# Substitutions in a minibinder against a 2'-5' RNA ligase family protein

Our target, a 2'-5' RNA ligase family protein from Terrimonas ferruginea: METSAHPVMRSQTAEGLYEYFLVAPPDEAVCEQLEREKELFYDRYGQPKPRTGKPFLTVSGFWAHDEMEDTLIRWLQRITGDIKSFRLMLNGFAACPPRHLCVGIDESKELRQLAAGLQPIDTYVQSNACPPVRFFKQPHLPLAGSLPQGVYERVVNDYAQKPFEASFYLTELVLLRRRKGYENNRQVAVFRLQPA

Our starting design, a 92-residue minibinder: GDEIEREEKEFYLDGKKIIIKDIRVEDDDGNITLIKSIEIIFGDKSIFIAYVKRFFKKEPGKPPKQEIRIYIVYTDEDGESQVDYQKFDIEN

Modelled complex:
């Protein structure tokens, strides 16, 4: 015999869901170099300069609920705790579809190994029904973004051969989070790598 | 620890990569979570849709408790990830 009671269904809003970014800040000298390039870019193309913070290299991005945050931090502490700092080489510029210009980053075995070591994060995220963690195959360091299509096409042509060279040690990773619809990231945790 | 059963199918349709997953998680407390998802990947964009149903271990003298969660996650025209998420509590 089935009961005669009808289920009661209550809808709740999507509070507590955040977009997370695991990022690496360049050192101060590289940041200044990038800011000079950014200023030249916006002056050259007459585009309004966004007010943005320091540039970051994005290693991964993912959606997660805030109750997962403590576990994510514990995983990241474990994963990063035995990783030595390593050098990254920046070289030239690259188009980043859709409509972004980025600084080129040379192939790095250490960066690939770091990203591969984050697999437990992806497993945890997916076991909580969140989308797979995005691991950027070509990590990017954005210089300019959300360009009008016509400007973007000119920029890609103009920057295809423009030289840029810099390097920095990746000595720490920062976990940022952003609420849906907000532009500002909040720093959640910092993970310092072992000295080189 | 949790007992996890997972099935995954991957194929291409009209030049798009499609990943379908069915995941069952039973935790140590006896709660069961069923996850059904589809991810469609095309170029540098994606759409992810998940239907999640969770059955909580029945407590003596209380009605069964269930939860439904729905995720729709997609890449917008600026390349940013966007999410639509809803949660529904079911009490019998």
């Amino acid at each position: 015999m089935e009961t005669s009671a009808h289920p009661v269904m209550r809808s709740q809003t999507a509070e507590g869901l955040y977009e997370y970014f695991l990022v690496a800040p360049p050192d101060e000298a590289v940041c200044e170099q990038l800011e000079r390039e950014k200023e030249l870019f916006y002056d050259r193309y007459g585009q309004p300069k966004p007010r943005t913070g320091k540039p970051f290299l994005t290693v991964s991005g993912f959606w997660a609920h805030d109750e997962m945050e403590d576990t994510l931090i514990r995983w990241l502490q474990r994963i990063t705790g035995d990783i030595k700092s390593f050098r990254l080489m920046l070289n030239g510029f690259a188009a980043c579809p859709p409509r972004h210009l980025c600084v080129g980053i040379d192939e790095s075995k250490e960066l690939r190994q770091l990203a591969a070591g984050l697999q437990p994060i992806d497993t945890y995220v997916q076991s909580n029904a969140c989308p797979p963690v995005r691991f950027f195959k070509q990590p990017h360091l954005p210089l300019a973004g959300s360009l009008p299509q016509g400007v973007y096409e000119r920029v890609v042509n103009d920057y295809a051969q423009k030289p840029f060279e810099a390097s920095f040690y990746l000595t720490e990773l920062v976990l940022l989070r952003r609420r849906k619809g907000y532009e500002n990231n909040r720093q959640v945790a910092v993970f310092r790598l072992q000295p080189a | 620890g949790d007992e996890i059963e997972r099935e995954e199918k991957e194929f291409y349709l009209d030049g798009k990569k499609i990943i379908i997953k069915d995941i069952r998680v039973e935790d140590d407390d006896g709660n069961i979570t069923l996850i059904k998802s589809i991810e469609i990947i095309f170029g540098d964009k994606s759409i992810f849709i998940a239907y999640v149903k969770r059955f909580f271990k029945k407590e003596p003298g209380k009605p069964p408790k269930q939860e439904i969660r729905i995720y729709i996650v997609y890449t917008d025209e600026d390349g940013e990830s966007q999410v639509d998420y809803q949660k529904f509590d079911i009490e019998n």

Let's walk across the site. The binder's sixth strand pairs with the target's V8 to Q12, and also lies against target L17, W63 and H65. Its middle strands cover a largely nonpolar target loop, A129 to P132. Target arginines R99, R134 and R178 sit nearby.

Nobody has measured binding here; every structure and outcome comes from a model that predicts structures. Each mutant is built on the best binder so far, the incumbent.

## V73→L

We begin in the fifth strand, where V73 rests on target P131. Predicted binding deteriorates sharply with leucine. The model cannot place this binder with confidence, so we can only suspect that the larger side chain lacks room.

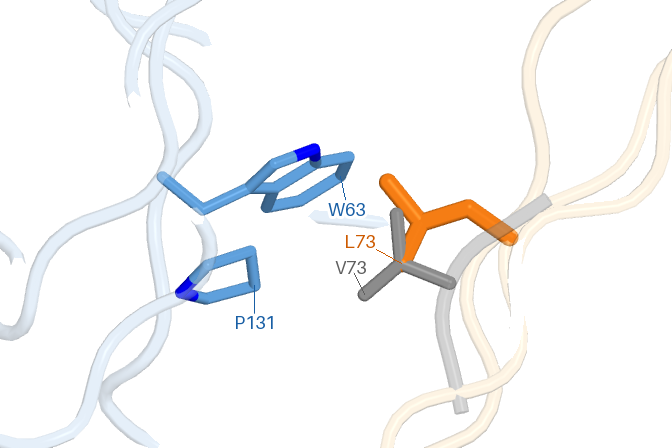
V73→L beside target W63 and P131, with the old side chain gray, the new one orange and target residues blue. These views use one predicted model apiece and draw its polar contacts as dashes; the text counts only contacts that most of the models share.

## Y71→K

On the same strand, Y71 hydrogen-bonds to target H65 and touches both it and A129. Should the binder carry lysine here, its affinity is expected to hold about steady, so we keep tyrosine. Lysine retains the hydrogen bond and adds others to the target backbone at N128 and A129, perhaps making up for the missing ring.

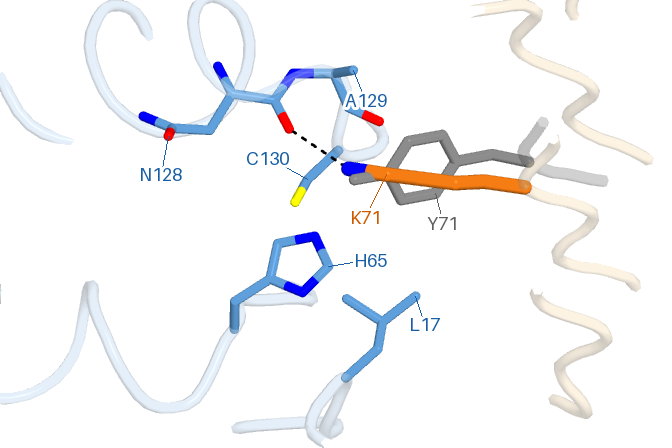
Y71→K with target H65, N128 and A129.

## F48→Y and T75→K

F48, in the fourth strand, covers target C130, P131 and P132; T75, in the fifth, has no lasting contact. Next to the incumbent, this mutant is predicted to bind about equally well, and neither substitution stays. The new hydroxyl bonds to the backbone of target A129, while K75 finds no partner. Possibly that bond only repays the cost of shedding water.

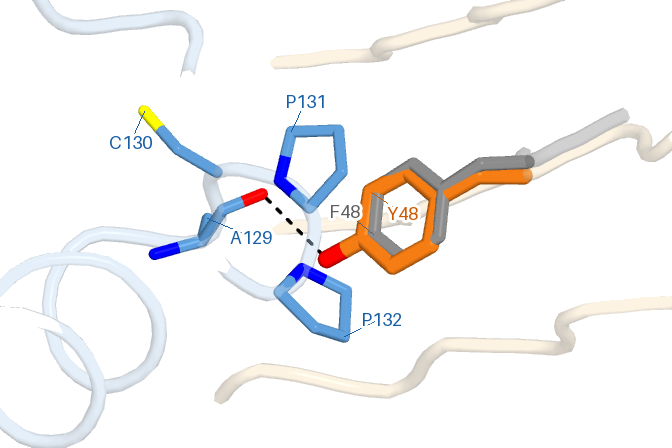
F48→Y against target A129 to P132.

## F48→Y and D89→E

Now the same substitution over the target's proline loop accompanies one at D89, which pairs with the backbone of target R10 and hydrogen-bonds to Q12. The predicted consequence for complex formation: a gain. Both go forward.

Y48 again bonds to target A129, while E89 only grazes target V8 and R10. These contacts don't explain the gain, and neither substitution is tested alone, so the pair shares the credit.

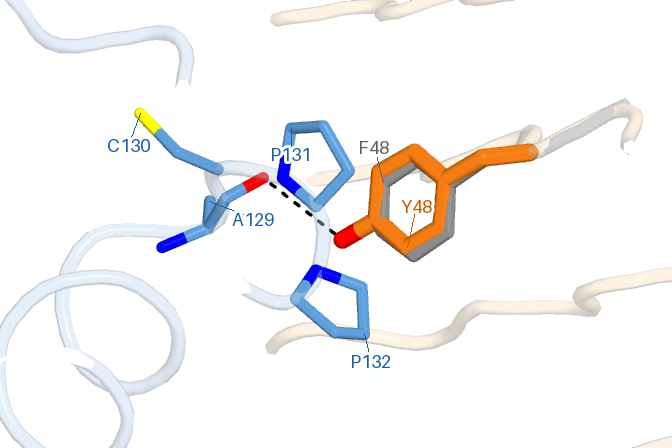
F48→Y with target A129, C130, P131 and P132.

## S81→Y

S81, in the sixth strand, sits against target W63 and hydrogen-bonds to it. After this substitution, modelled binding deteriorates greatly. Tyrosine lies on target R134 instead, and binder Y48 loses its bond to the loop. The bulky ring probably shifts the sheet.

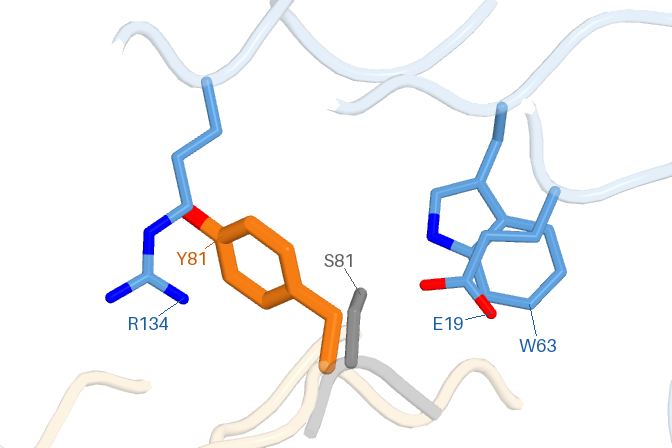
S81→Y among target E19, W63 and R134.

## V73→L with Y48 and E89 in place

V73 still touches target P131 in our incumbent. Should this version carry leucine, its predicted affinity falls steeply. Leucine reaches target W63 as well, but binder Y48 loses its bond to target A129, and binder E39 leaves target P132. A side chain can apparently gain a contact while prying its neighbours away.

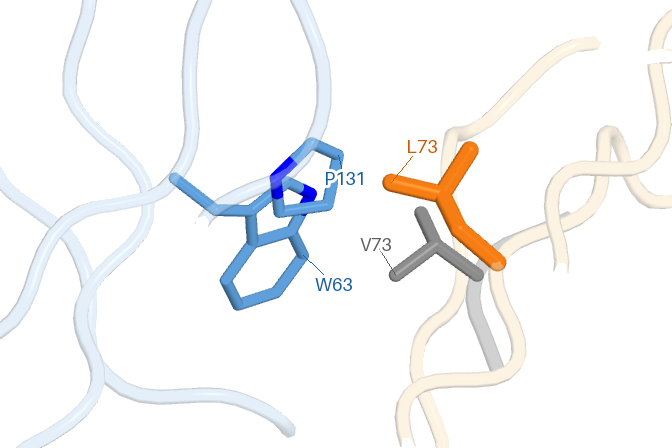
V73→L near target W63 and P131.

## V83→L and Q86→F

In the sixth strand, V83 nestles among target L17, W63 and K180, while Q86 brushes target Q12. Next to the incumbent, the mutant binds far worse in the prediction. L83 loses target K180, and F86 hardly reaches target S11. Poor fit at either position could be responsible.

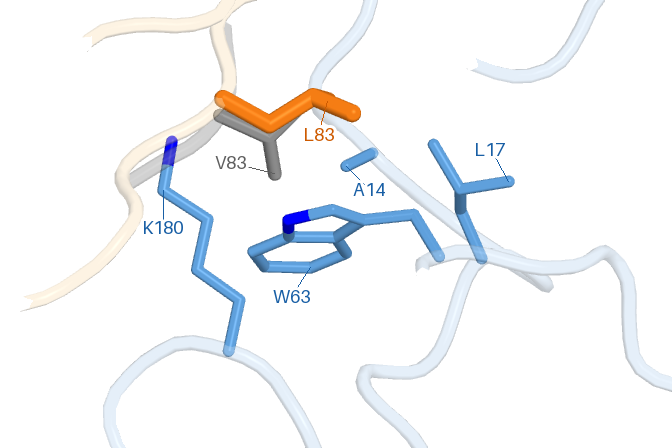
V83→L with target L17, W63 and K180.

## Y85→F and E89→W

Further along, Y85 lies on target A14, L17 and H65, and E89 skims target V8 and R10. The computed effect on complex formation: little difference, so the incumbent stays. Phenylalanine keeps target L17 and H65, while tryptophan makes only glancing contacts. The ring at 85 seems to matter more than its hydroxyl.

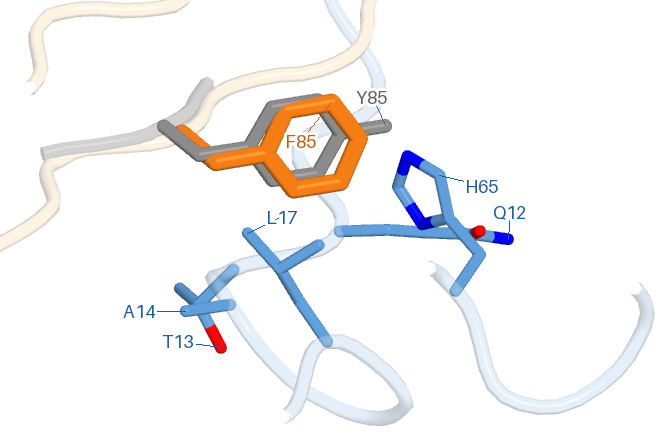
Y85→F beside target A14, L17 and H65.

## D78→L

D78, in a binder loop, forms a salt bridge with target R99. Predicted binding weakens with leucine, which merely brushes that arginine and its surroundings. We have probably traded a useful charge pair for very little burial.

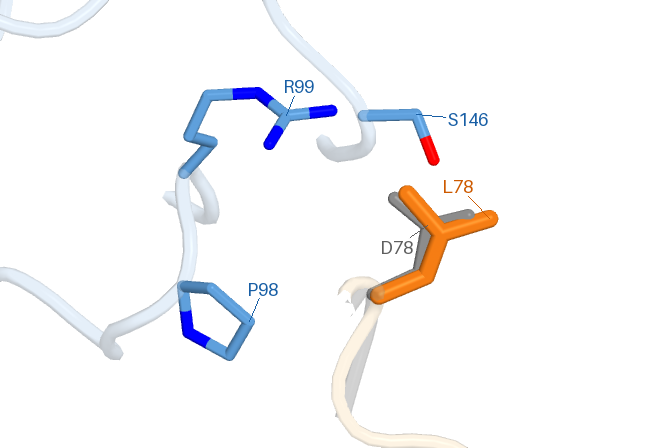
D78→L near target P98, R99 and S146.

## Q82→M

Q82, in the sixth strand, has only a glancing contact with target W63. Give the binder methionine, and its affinity is expected to fall. Methionine is just as peripheral, and binder D84 even gains a salt bridge to target K180. The contacts offer no clear explanation.

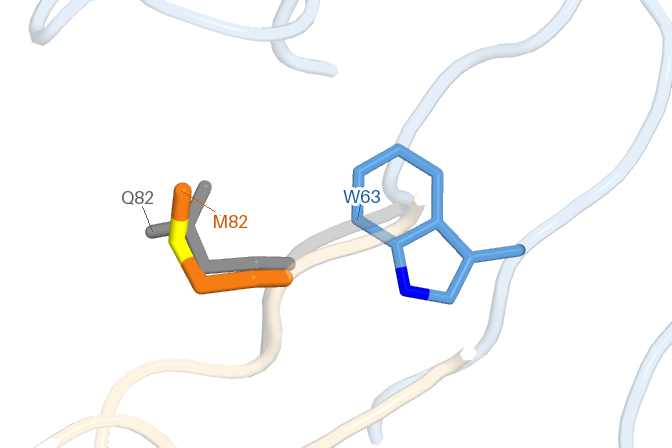
Q82→M beside target W63.

## Y71→L and S81→D

Here we replace two hydrogen-bonding residues: Y71, partnered with target H65, and S81, with target W63. Against the incumbent, this mutant is modelled to bind far worse. L71 touches target P131 instead of H65. D81 forms a salt bridge with target R134, but loses the serine's hydrogen bond and approaches the negative target E19. Lost bonds and repulsion may both contribute.

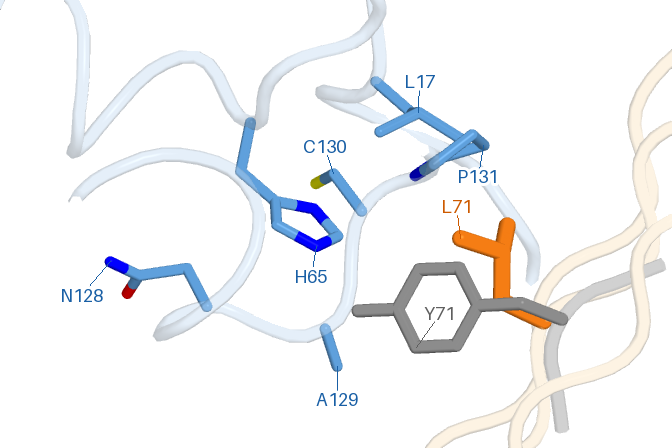
Y71→L with target H65, A129 and P131.

## V83→L

Now we change V83 alone, in its niche among target L17, W63 and K180. The predicted consequence for the complex: a large loss. Leucine exchanges target K180 for P131, and binder Y48 and E39 lose contacts with the proline loop. So this substitution is costly even without Q86→F, probably because the niche is valine-sized.

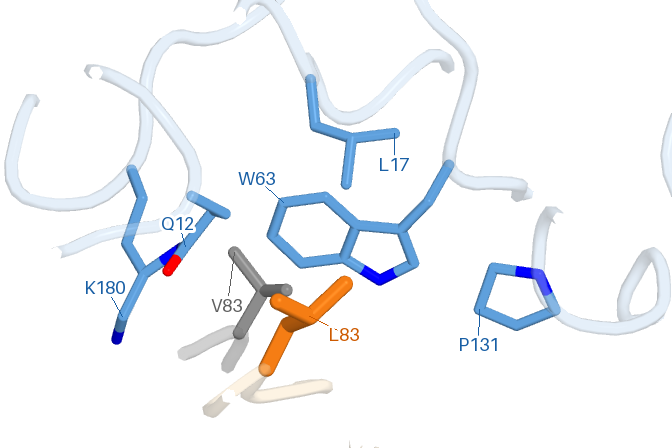
V83→L among target L17, W63, P131 and K180.

## E39→P and E77→R

E39, in the third strand, touches target P132; E77 is a loop residue whose backbone bonds to target R99. Computed binding deteriorates after these substitutions. P39 loses its contact, while R77 keeps the backbone bond. Proline may disturb the strand, or the arginines may repel; we cannot separate the two.

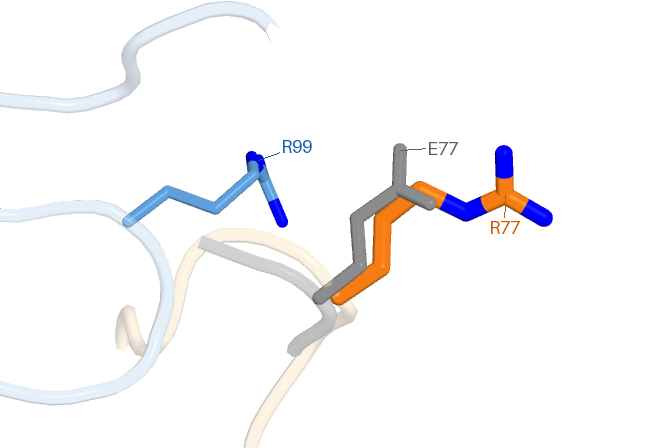
E77→R beside target R99.

## I35→L

Also in the third strand, I35 meets target S127 and A129. Should the binder carry leucine, predicted affinity drops. Only the A129 contact survives, and binder Y48 and Y71 lose contacts too. The two side chains are the same size, so branching likely makes the difference.

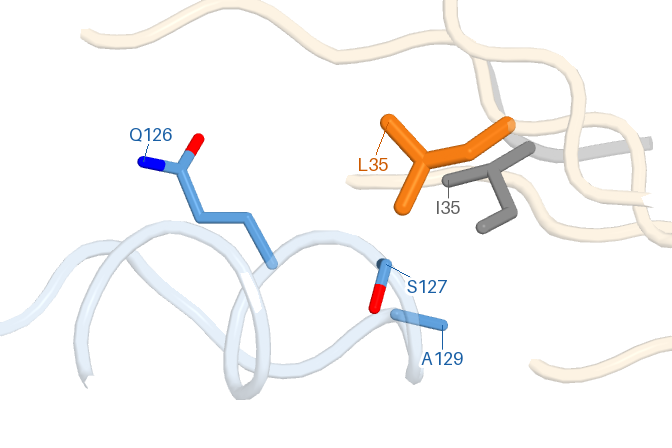
I35→L with target Q126, S127 and A129.

## E39→L

We return to E39, lying against target P132. Next to the incumbent, the leucine mutant is predicted to bind better, and we carry it forward. Leucine keeps that contact, and the backbone of binder V83 gains a bond to target K180. That bond also appears in weaker mutants, so the likelier reason is a nonpolar partner for the target's proline that, unlike P39, suits a strand.

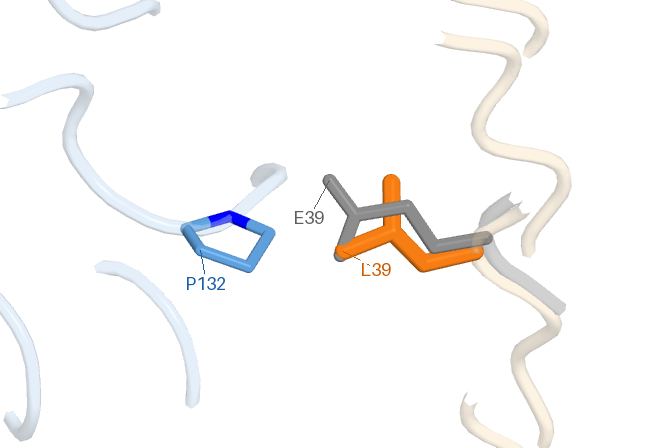
E39→L against target P132.

## G1→N and S81→Y

G1, at the binder's tip, has no stable contact, and S81 bonds to target W63. The modelled result for complex formation: a heavy loss. N1 stays unengaged. Y81 touches target W63 and R134 without the hydrogen bond, and binder L39 comes off target P132. Given its earlier showing alone, tyrosine is the likely cause.

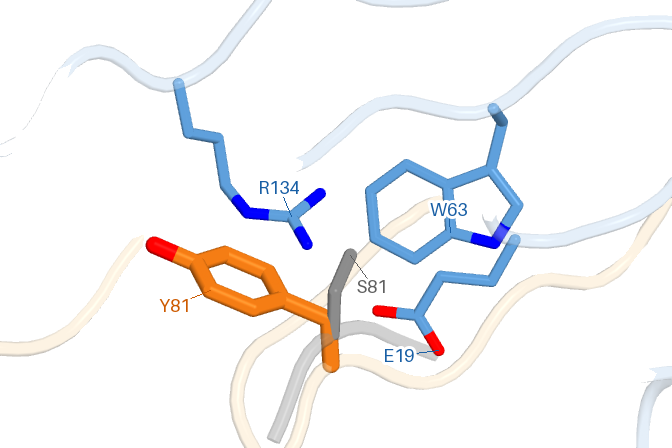
S81→Y with target E19, W63 and R134.

## R6→M and T75→I

Neither R6, in the first strand, nor T75, in the fifth, consistently touches the target. Predicted binding deteriorates severely after these substitutions. M6 remains unengaged and I75 reaches target R134, while binder Y48 loses its hydrogen bond and Y71 no longer rests on target H65. The new contact may tilt the sheet, though an effect of M6 on the fold is also possible.

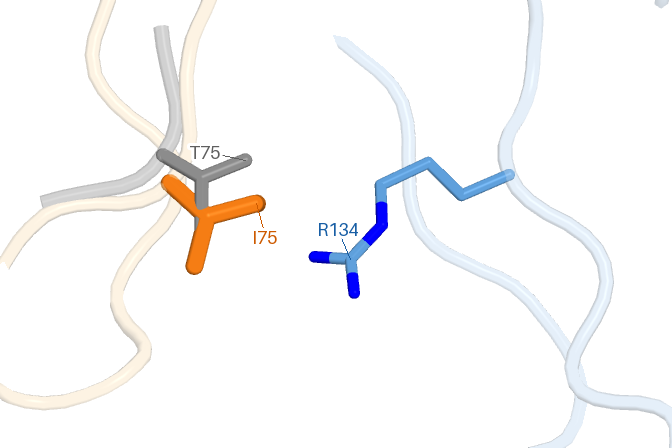
T75→I beside target R134.

## E39→L, F48→Y and D89→E together

Our best design carries these three substitutions. Its interface is confidently modelled, and it is predicted to bind far better than the starting design.

Its sequence: GDEIEREEKEFYLDGKKIIIKDIRVEDDDGNITLIKSILIIFGDKSIYIAYVKRFFKKEPGKPPKQEIRIYIVYTDEDGESQVDYQKFEIEN

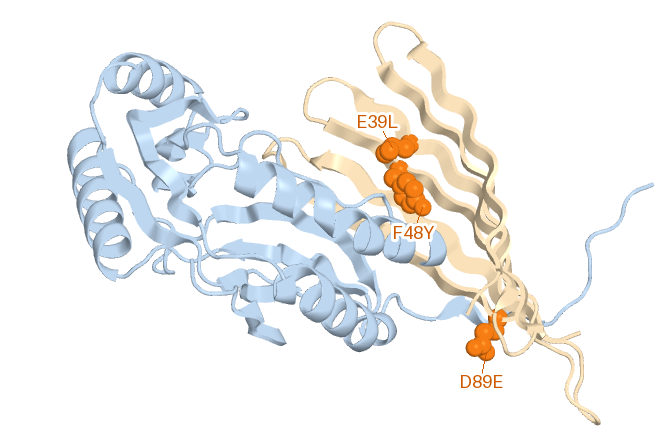
The whole complex, target pale blue and binder pale orange, with E39→L, F48→Y and D89→E as orange spheres.

So what does this target want? The predictions favor a strand, binder K87 to E91, that pairs with the backbone of target V8 to Q12. They favor close cover for the target's proline loop, from isoleucine at binder position 35, leucine at 39 and an aromatic ring at 48. Tyrosine there comes out ahead when paired with E89.

Near target H65, they accept a hydrogen-bonding tyrosine or lysine at binder position 71, and apparently either tyrosine or phenylalanine at 85. Opposite target R99, they prefer aspartate at 78 to leucine, and at 82 they prefer glutamine to methionine.

Above all, the predictions favor compact binder residues around target W63 and P131: V73, S81 and V83. Avoid extra bulk there, since a new contact tends to come at the expense of the fit along the proline loop.